# Minibinder mutations against a putative RyR domain-containing protein

The target is a putative RyR domain-containing protein, possibly a single domain of it.

Target sequence: MDIIARTFHEANRAYCQALGDDSQKSWDEAPEWQRESARNGVLFHLNGDHGPEASHESWLAEKRAQGWKYGPVKDAEAKEHPCFVPYSELPPEQKAKDYIFRAIVHALGKA

Starting binder sequence: SPARAELIRLYRQIAPGARRSRGKMRELLEIFLRLARRILREVDDAAARGAPAAEQRRAQRKLEGMIRFFRVVREVLRRMQ

Co-folded model of the target and the binder:
Amino acid sequence: MDIIARTFHEANRAYCQALGDDSQKSWDEAPEWQRESARNGVLFHLNGDHGPEASHESWLAEKRAQGWKYGPVKDAEAKEHPCFVPYSELPPEQKAKDYIFRAIVHALGKA
Amino acid sequence: SPARAELIRLYRQIAPGARRSRGKMRELLEIFLRLARRILREVDDAAARGAPAAEQRRAQRKLEGMIRFFRVVREVLRRMQ
Repeated sequence: MDIIARTFHEANRAYCQALGDDSQKSWDEAPEWQRESARNGVLFHLNGDHGPEASHESWLAEKRAQGWKYGPVKDAEAKEHPCFVPYSELPPEQKAKDYIFRAIVHALGKA
Repeated sequence: SPARAELIRLYRQIAPGARRSRGKMRELLEIFLRLARRILREVDDAAARGAPAAEQRRAQRKLEGMIRFFRVVREVLRRMQ
């Protein structure tokens, strides 16, 4: 579990950095809630063959229940996120991010 | 630069796997390969212009992220064999 969750987290961090966002902490420096969030994301993909659209819709439902809404810049205090749109409206780089999470979990979870 | 050379090496290691892939996996890998090419152009263009150090550092940070990301992609492809 933690090998897959670490890889999941570090791949996301590296991809975000390649897109210009290097604000994420390494797995070892991340707070426990963030490591647990990565573990839950891995379990989501292991417990079903969910497509990237289903993964995005699940995230939307969770964040909507917490009071999040669309905003052009991510702002956790205002609960605004630029990806709070239907999957079809995501930029291609963000659609690729959803696919990569699924690919990582399935490749590393096969035994 | 050593980092630039490393990304090119990883690119060349991944590209054959992308060509052999089909469907969504191929589309995904092609997006990543295009991003790597864009980053290399950004690094090269900033250097050619003599861009401010902060701009060159931002491009270098993207390059470093892409290297680490491609190492994961390479491992995923290896496990799919």

Every structure and outcome here is a computed prediction, and nothing has been measured in the lab.

## Variant 1: K24Y, I31T and R61M

This variant is predicted to bind about as well as the starting design, which stays the baseline. On binder helix 2, Y24 keeps the lysine's contact with target Y99 and adds a hydrogen bond to target R102, while the smaller T31 only grazes target A96. On helix 3, M61 trades a salt bridge with target D22 for packing along target Q17 and G20, and binder R58 gains a hydrogen bond to the G20 backbone.

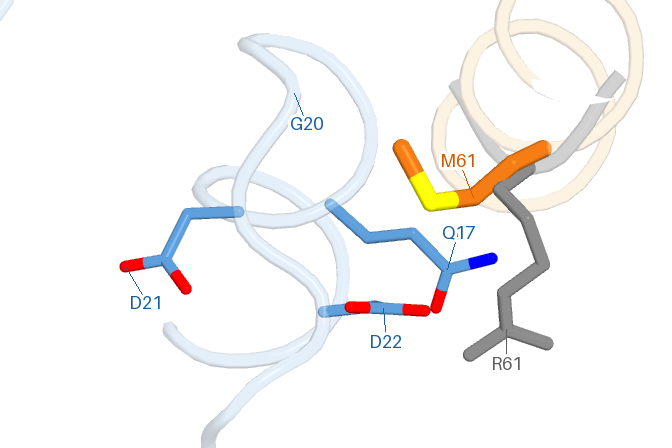
R61M beside target Q17, G20, D21 and D22, with the old side chain in gray, the new one in orange and target residues in blue. In every panel, a dashed line is a polar contact in that particular model; some don't hold up in repeat predictions, and the text doesn't count them.

## Variant 2: K24Y

The modelled outcome of K24Y alone is no real change in binding. The tyrosine again lies against target Y99 and hydrogen bonds to target R102. That added bond brings no evident benefit, so the baseline keeps K24.

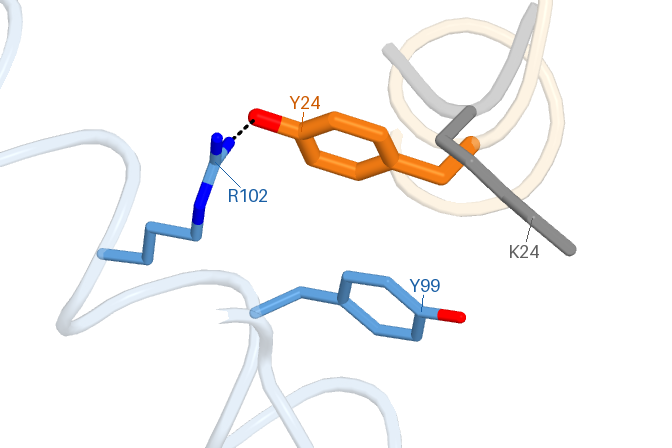
K24Y with target Y99 and R102.

## Variant 3: R61M

The R61M variant's predicted affinity stays level with the baseline, and the mutation is set aside. Methionine cannot pair with the charge of target D22, but it rests against target Q17, G20 and D22 and keeps the backbone hydrogen bond to Q17. The extra packing may make up for the salt bridge.

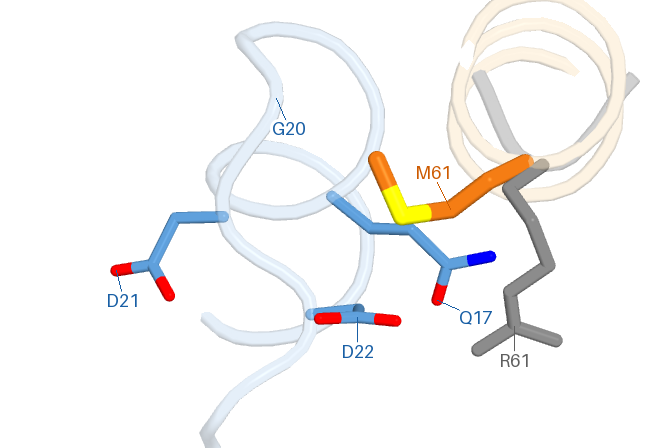
R61M with target Q17, G20, D21 and D22.

## Variant 4: I31T

The I31T variant is expected to bind about as well as the baseline, which retains I31. Threonine is smaller and more polar than isoleucine, yet still touches target A96. This contact seems not to need a fully hydrophobic side chain.

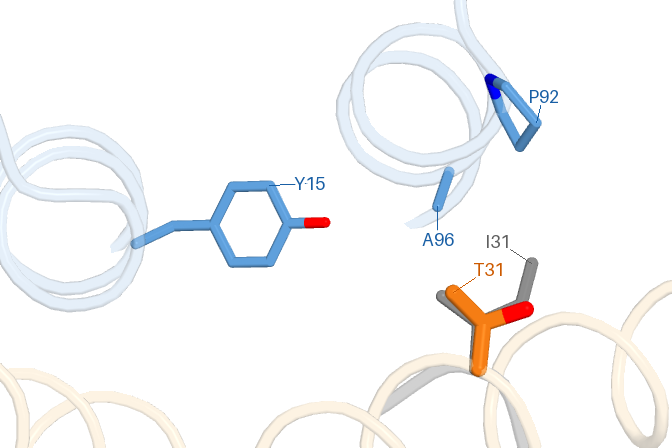
I31T with target Y15, P92 and A96.

## Variant 5: L28A

The outcome of L28A is a predicted gain in binding, and it becomes the baseline. The leucine on helix 2 sits against target A96, Y99 and I100, and alanine keeps A96 and Y99 while losing I100. Contacts appear elsewhere: binder M25 meets target A103, binder I31 meets target P92, and binder V73 meets target I100. The leucine may have acted as a wedge, so that trimming it lets the binder settle closer.

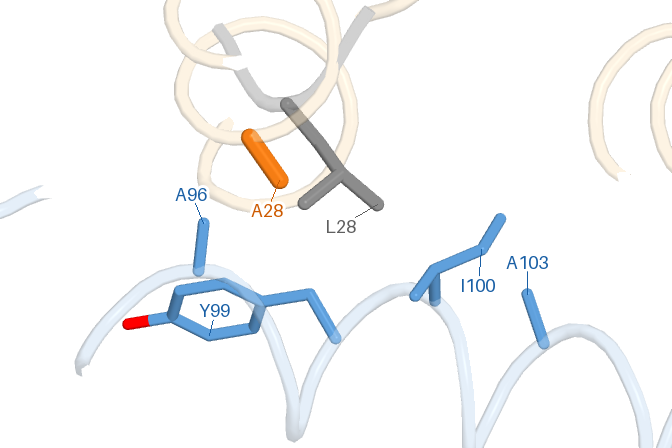
L28A with target A96, Y99, I100 and A103.

## Variant 6: M25N, R61M and M66L

This variant's predicted affinity rises above the baseline, and all three mutations are carried forward. On helix 2, N25 touches target Y99, where the methionine touched A103. On helix 3, M61 again swaps the salt bridge to target D22 for packing, and L66 takes over the methionine's contact with target A18. R61M was neutral before L28A and the other two are not tested alone, so no single mutation can take the credit.

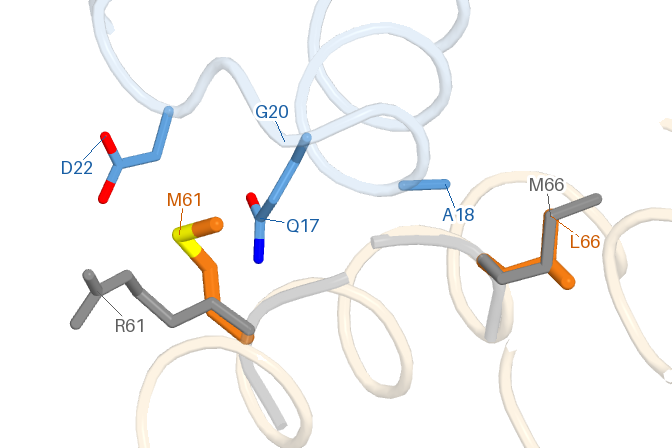
R61M and M66L with target Q17, A18, G20 and D22.

## Variant 7: F69V

The F69V variant is predicted to bind worse, so F69 stays. From helix 3, the phenylalanine spans target A14, Y15 and I100, joining two target helices. Valine keeps A14 and Y15 but falls short of I100, and binder V72 loses its contact with target A11. This hydrophobic patch probably needs the larger side chain to fill it.

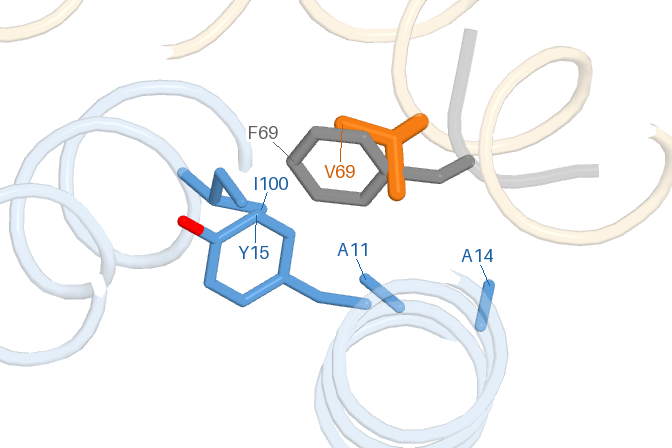
F69V with target A11, A14, Y15 and I100.

## Variant 8: F32A, G65F and V72A

The computed outcome of these mutations is a large loss of binding, and none is kept. On helix 2, F32 covers target Y15, A96 and Y99, whereas A32 merely brushes target I100. On helix 3, A72 gives up the valine's contact with target I104 and only skims A11.

F65 puts a ring against target Q17 and A18, where glycine made only faint contact, and binder M61 loses its hold on target Q17 and G20. Hollowing out the hydrophobic face and propping helix 3 away are both plausible causes, but this variant cannot separate them.

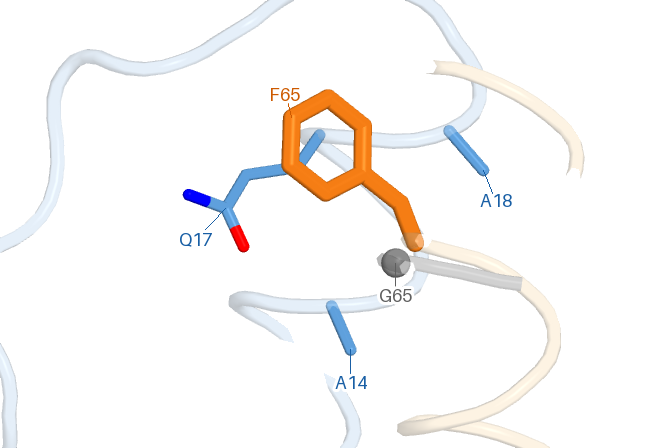
G65F with target A14, Q17 and A18.

## Variant 9: R68M

The R68M variant's predicted affinity sinks below the baseline, so R68 remains. This helix 3 arginine lies against target A14 and hydrogen bonds to target Q17, though it is also near the positive charge of target R13. Methionine removes the like-charge pairing and keeps A14, but loses the hydrogen bond. The polar contact appears to be worth more than the repulsion costs.

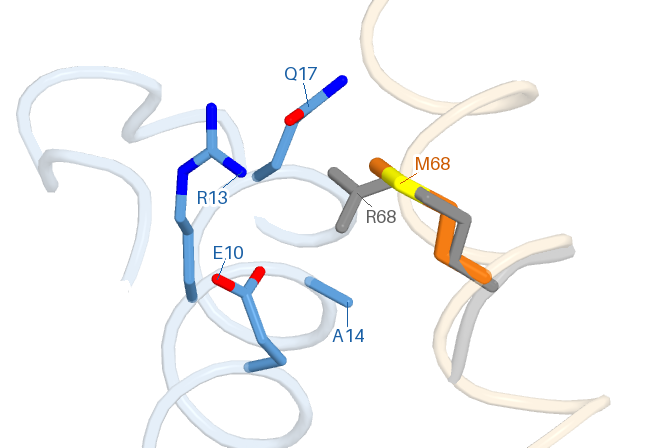
R68M with target E10, R13, A14 and Q17.

## Variant 10: M61K

The M61K variant is expected to bind about as well as the baseline, which keeps M61. Lysine restores a salt bridge to target D22 at the expense of the methionine's packing. Arginine, methionine and lysine all keep the backbone hydrogen bond to target Q17, which may be why the exchanges matter little.

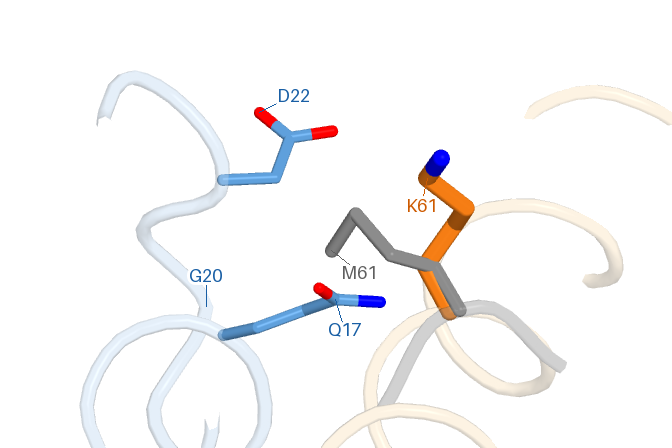
M61K with target Q17, G20 and D22.

## Variant 11: K24Y

The outcome of K24Y on the current baseline is a predicted gain in binding, and the mutation is adopted. K24 has no consistent target contact in this design. The tyrosine nestles among target P52, K95, A96, D98 and Y99, and hydrogen bonds to the backbone in the K95 to Y99 stretch. Binder V72 also gains contact with target I100.

In the starting design, the same mutation reached toward target R102 and was neutral. The intervening mutations probably reposition helix 2 so that the ring and its hydroxyl can enter this site. A neutral mutation can therefore be worth retesting after its neighbours change.

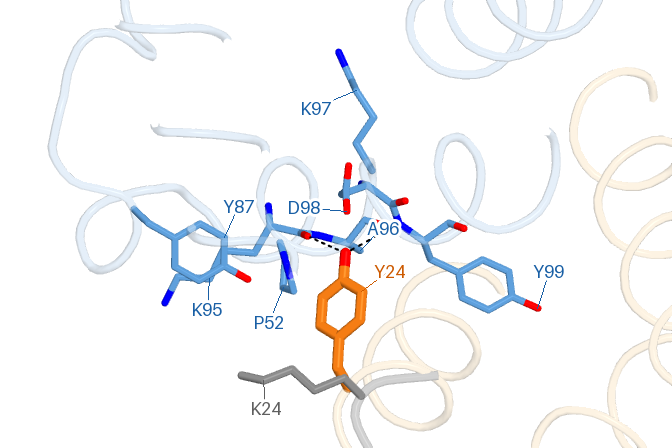
K24Y with target P52, Y87, K95, A96, K97, D98 and Y99.

## Variant 12: K62Q

The K62Q variant's modelled affinity stays level with the baseline, and K62 is retained. Like the lysine on helix 3, glutamine rests against target A18 and G20. It adds a hydrogen bond to the A18 backbone, while binder R58 loses its bond to the G20 backbone, so the two changes may cancel.

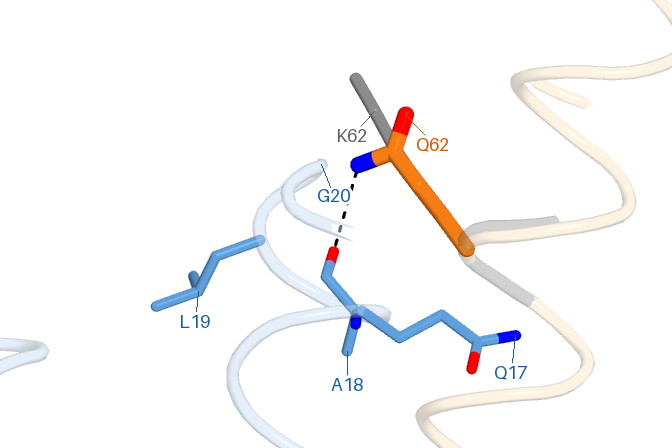
K62Q with target Q17, A18, L19 and G20.

## Variant 13: K62Y

The K62Y variant is predicted to bind about as well as the baseline and is not adopted. The ring touches the same target residues, A18 and G20, so its bulk finds no new partner. Binder I39 loses contact with A18 and binder R58 loses its hydrogen bond to G20, with no apparent penalty.

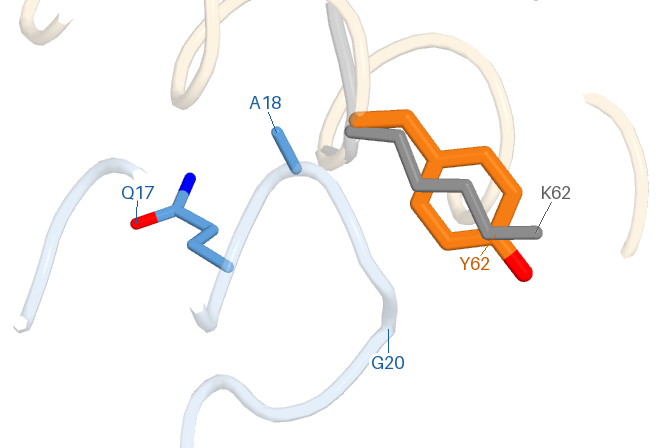
K62Y with target Q17, A18 and G20.

## Variant 14: L66V

The computed outcome of L66V is no real change in binding, so L66 stays. The shorter valine still reaches target A18, and binder L35 gains contact with target Y15. A small hydrophobic side chain seems enough to cover this alanine.

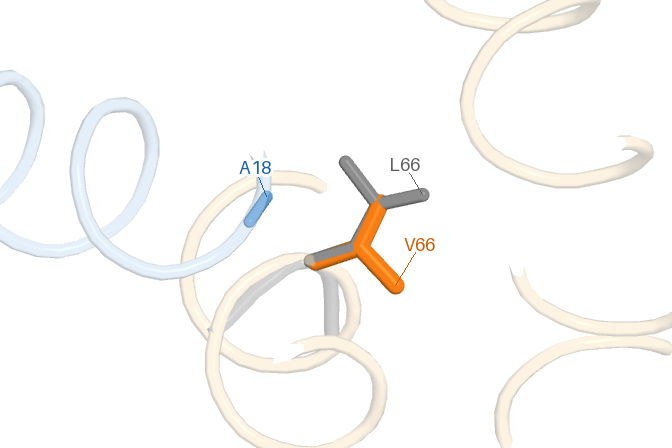
L66V with target A18.

## Variant 15: F32L, K62M and V72L

This variant's predicted affinity falls far below the baseline, and it is discarded. L32 keeps target Y15 and picks up I100, but loses the phenylalanine's contacts with A96 and Y99. L72 keeps target A11 and reaches T7, abandoning I100 and I104. M62 touches target A18 and G20 just as lysine does.

Binder Y24 also loses its hydrogen bonds to target A96 and D98, and new contacts from binder R58 and F69 do not compensate. Since position 62 tolerates other substitutions, positions 32 and 72 are the likelier causes, though neither is tested alone.

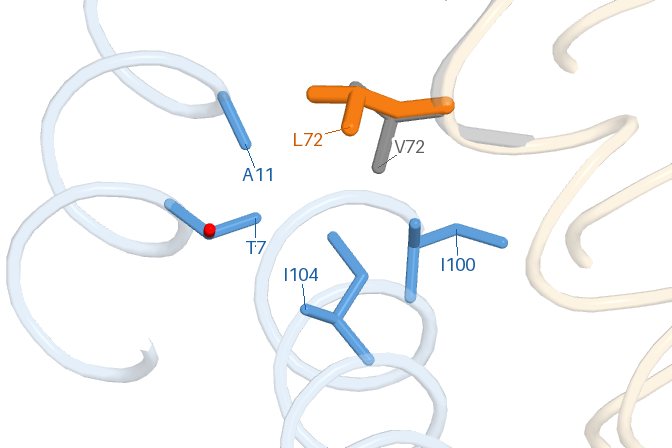
V72L with target T7, A11, I100 and I104.

## Variant 16: K62E

The K62E variant is expected to bind about as well as the baseline, which is unchanged. Glutamate reverses the charge but keeps the contacts with target A18 and G20. Neither of those side chains is charged, which probably explains the indifference.

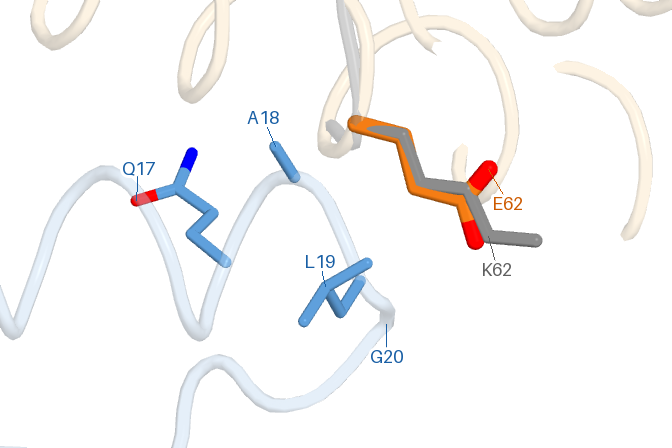
K62E with target Q17, A18, L19 and G20.

## Variant 17: L66F

The predicted outcome of L66F is no real change in binding, and the baseline keeps L66. Phenylalanine, like leucine, touches only target A18. Binder L35 shifts from target L19 to Y15, binder I39 loses target A18, and the salt bridge between binder R38 and target E93 breaks. The level result suggests that these contacts are not individually essential.

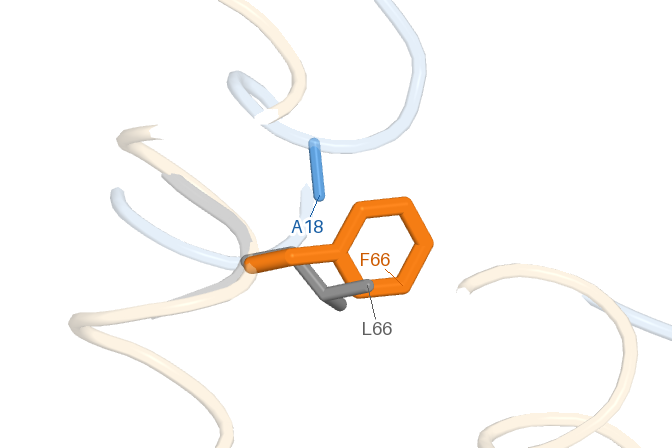
L66F with target A18.

## Final design

The best design is variant 11, which carries K24Y, M25N, L28A, R61M and M66L. It is predicted to bind far better than the starting design, and its interface is modelled with confidence.

Final binder sequence: SPARAELIRLYRQIAPGARRSRGYNREALEIFLRLARRILREVDDAAARGAPAAEQRRAQMKLEGLIRFFRVVREVLRRMQ

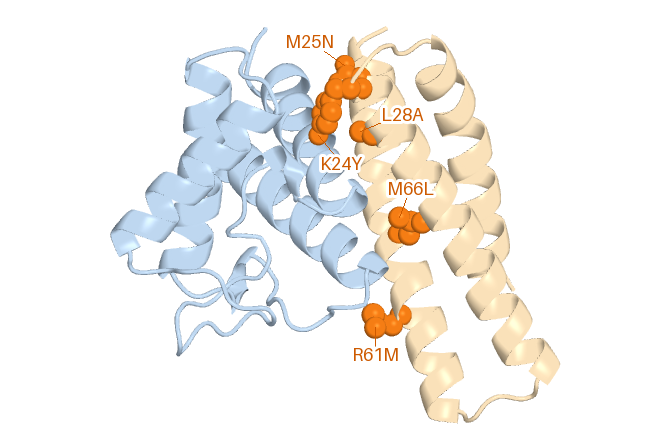
The whole final complex, with the target in pale blue, the binder in pale orange and the side chains that differ from the start as orange spheres.

## What this target wants

The predictions favor a closely fitted hydrophobic face, formed by binder helices 2 and 3, over target A11, A14, Y15, A96, Y99, I100 and I104. Binder position 69 does better with phenylalanine than valine, and position 28 with alanine than leucine. F32 and V72 are worth keeping and G65 is best left small, although that evidence comes only from combined mutations.

Around this face, the predictions favor arginine at binder position 68 for its hydrogen bond to target Q17. They also favor tyrosine at position 24, provided it can reach the target backbone around K95 to Y99.

Binder positions 31, 61, 62 and 66 tolerate the single substitutions tried, and extra bulk at 62 or 66 brings no predicted gain. Avoid resizing the central side chains at 32, 69 and 72, and avoid removing a hydrogen bond merely to relieve a nearby like charge.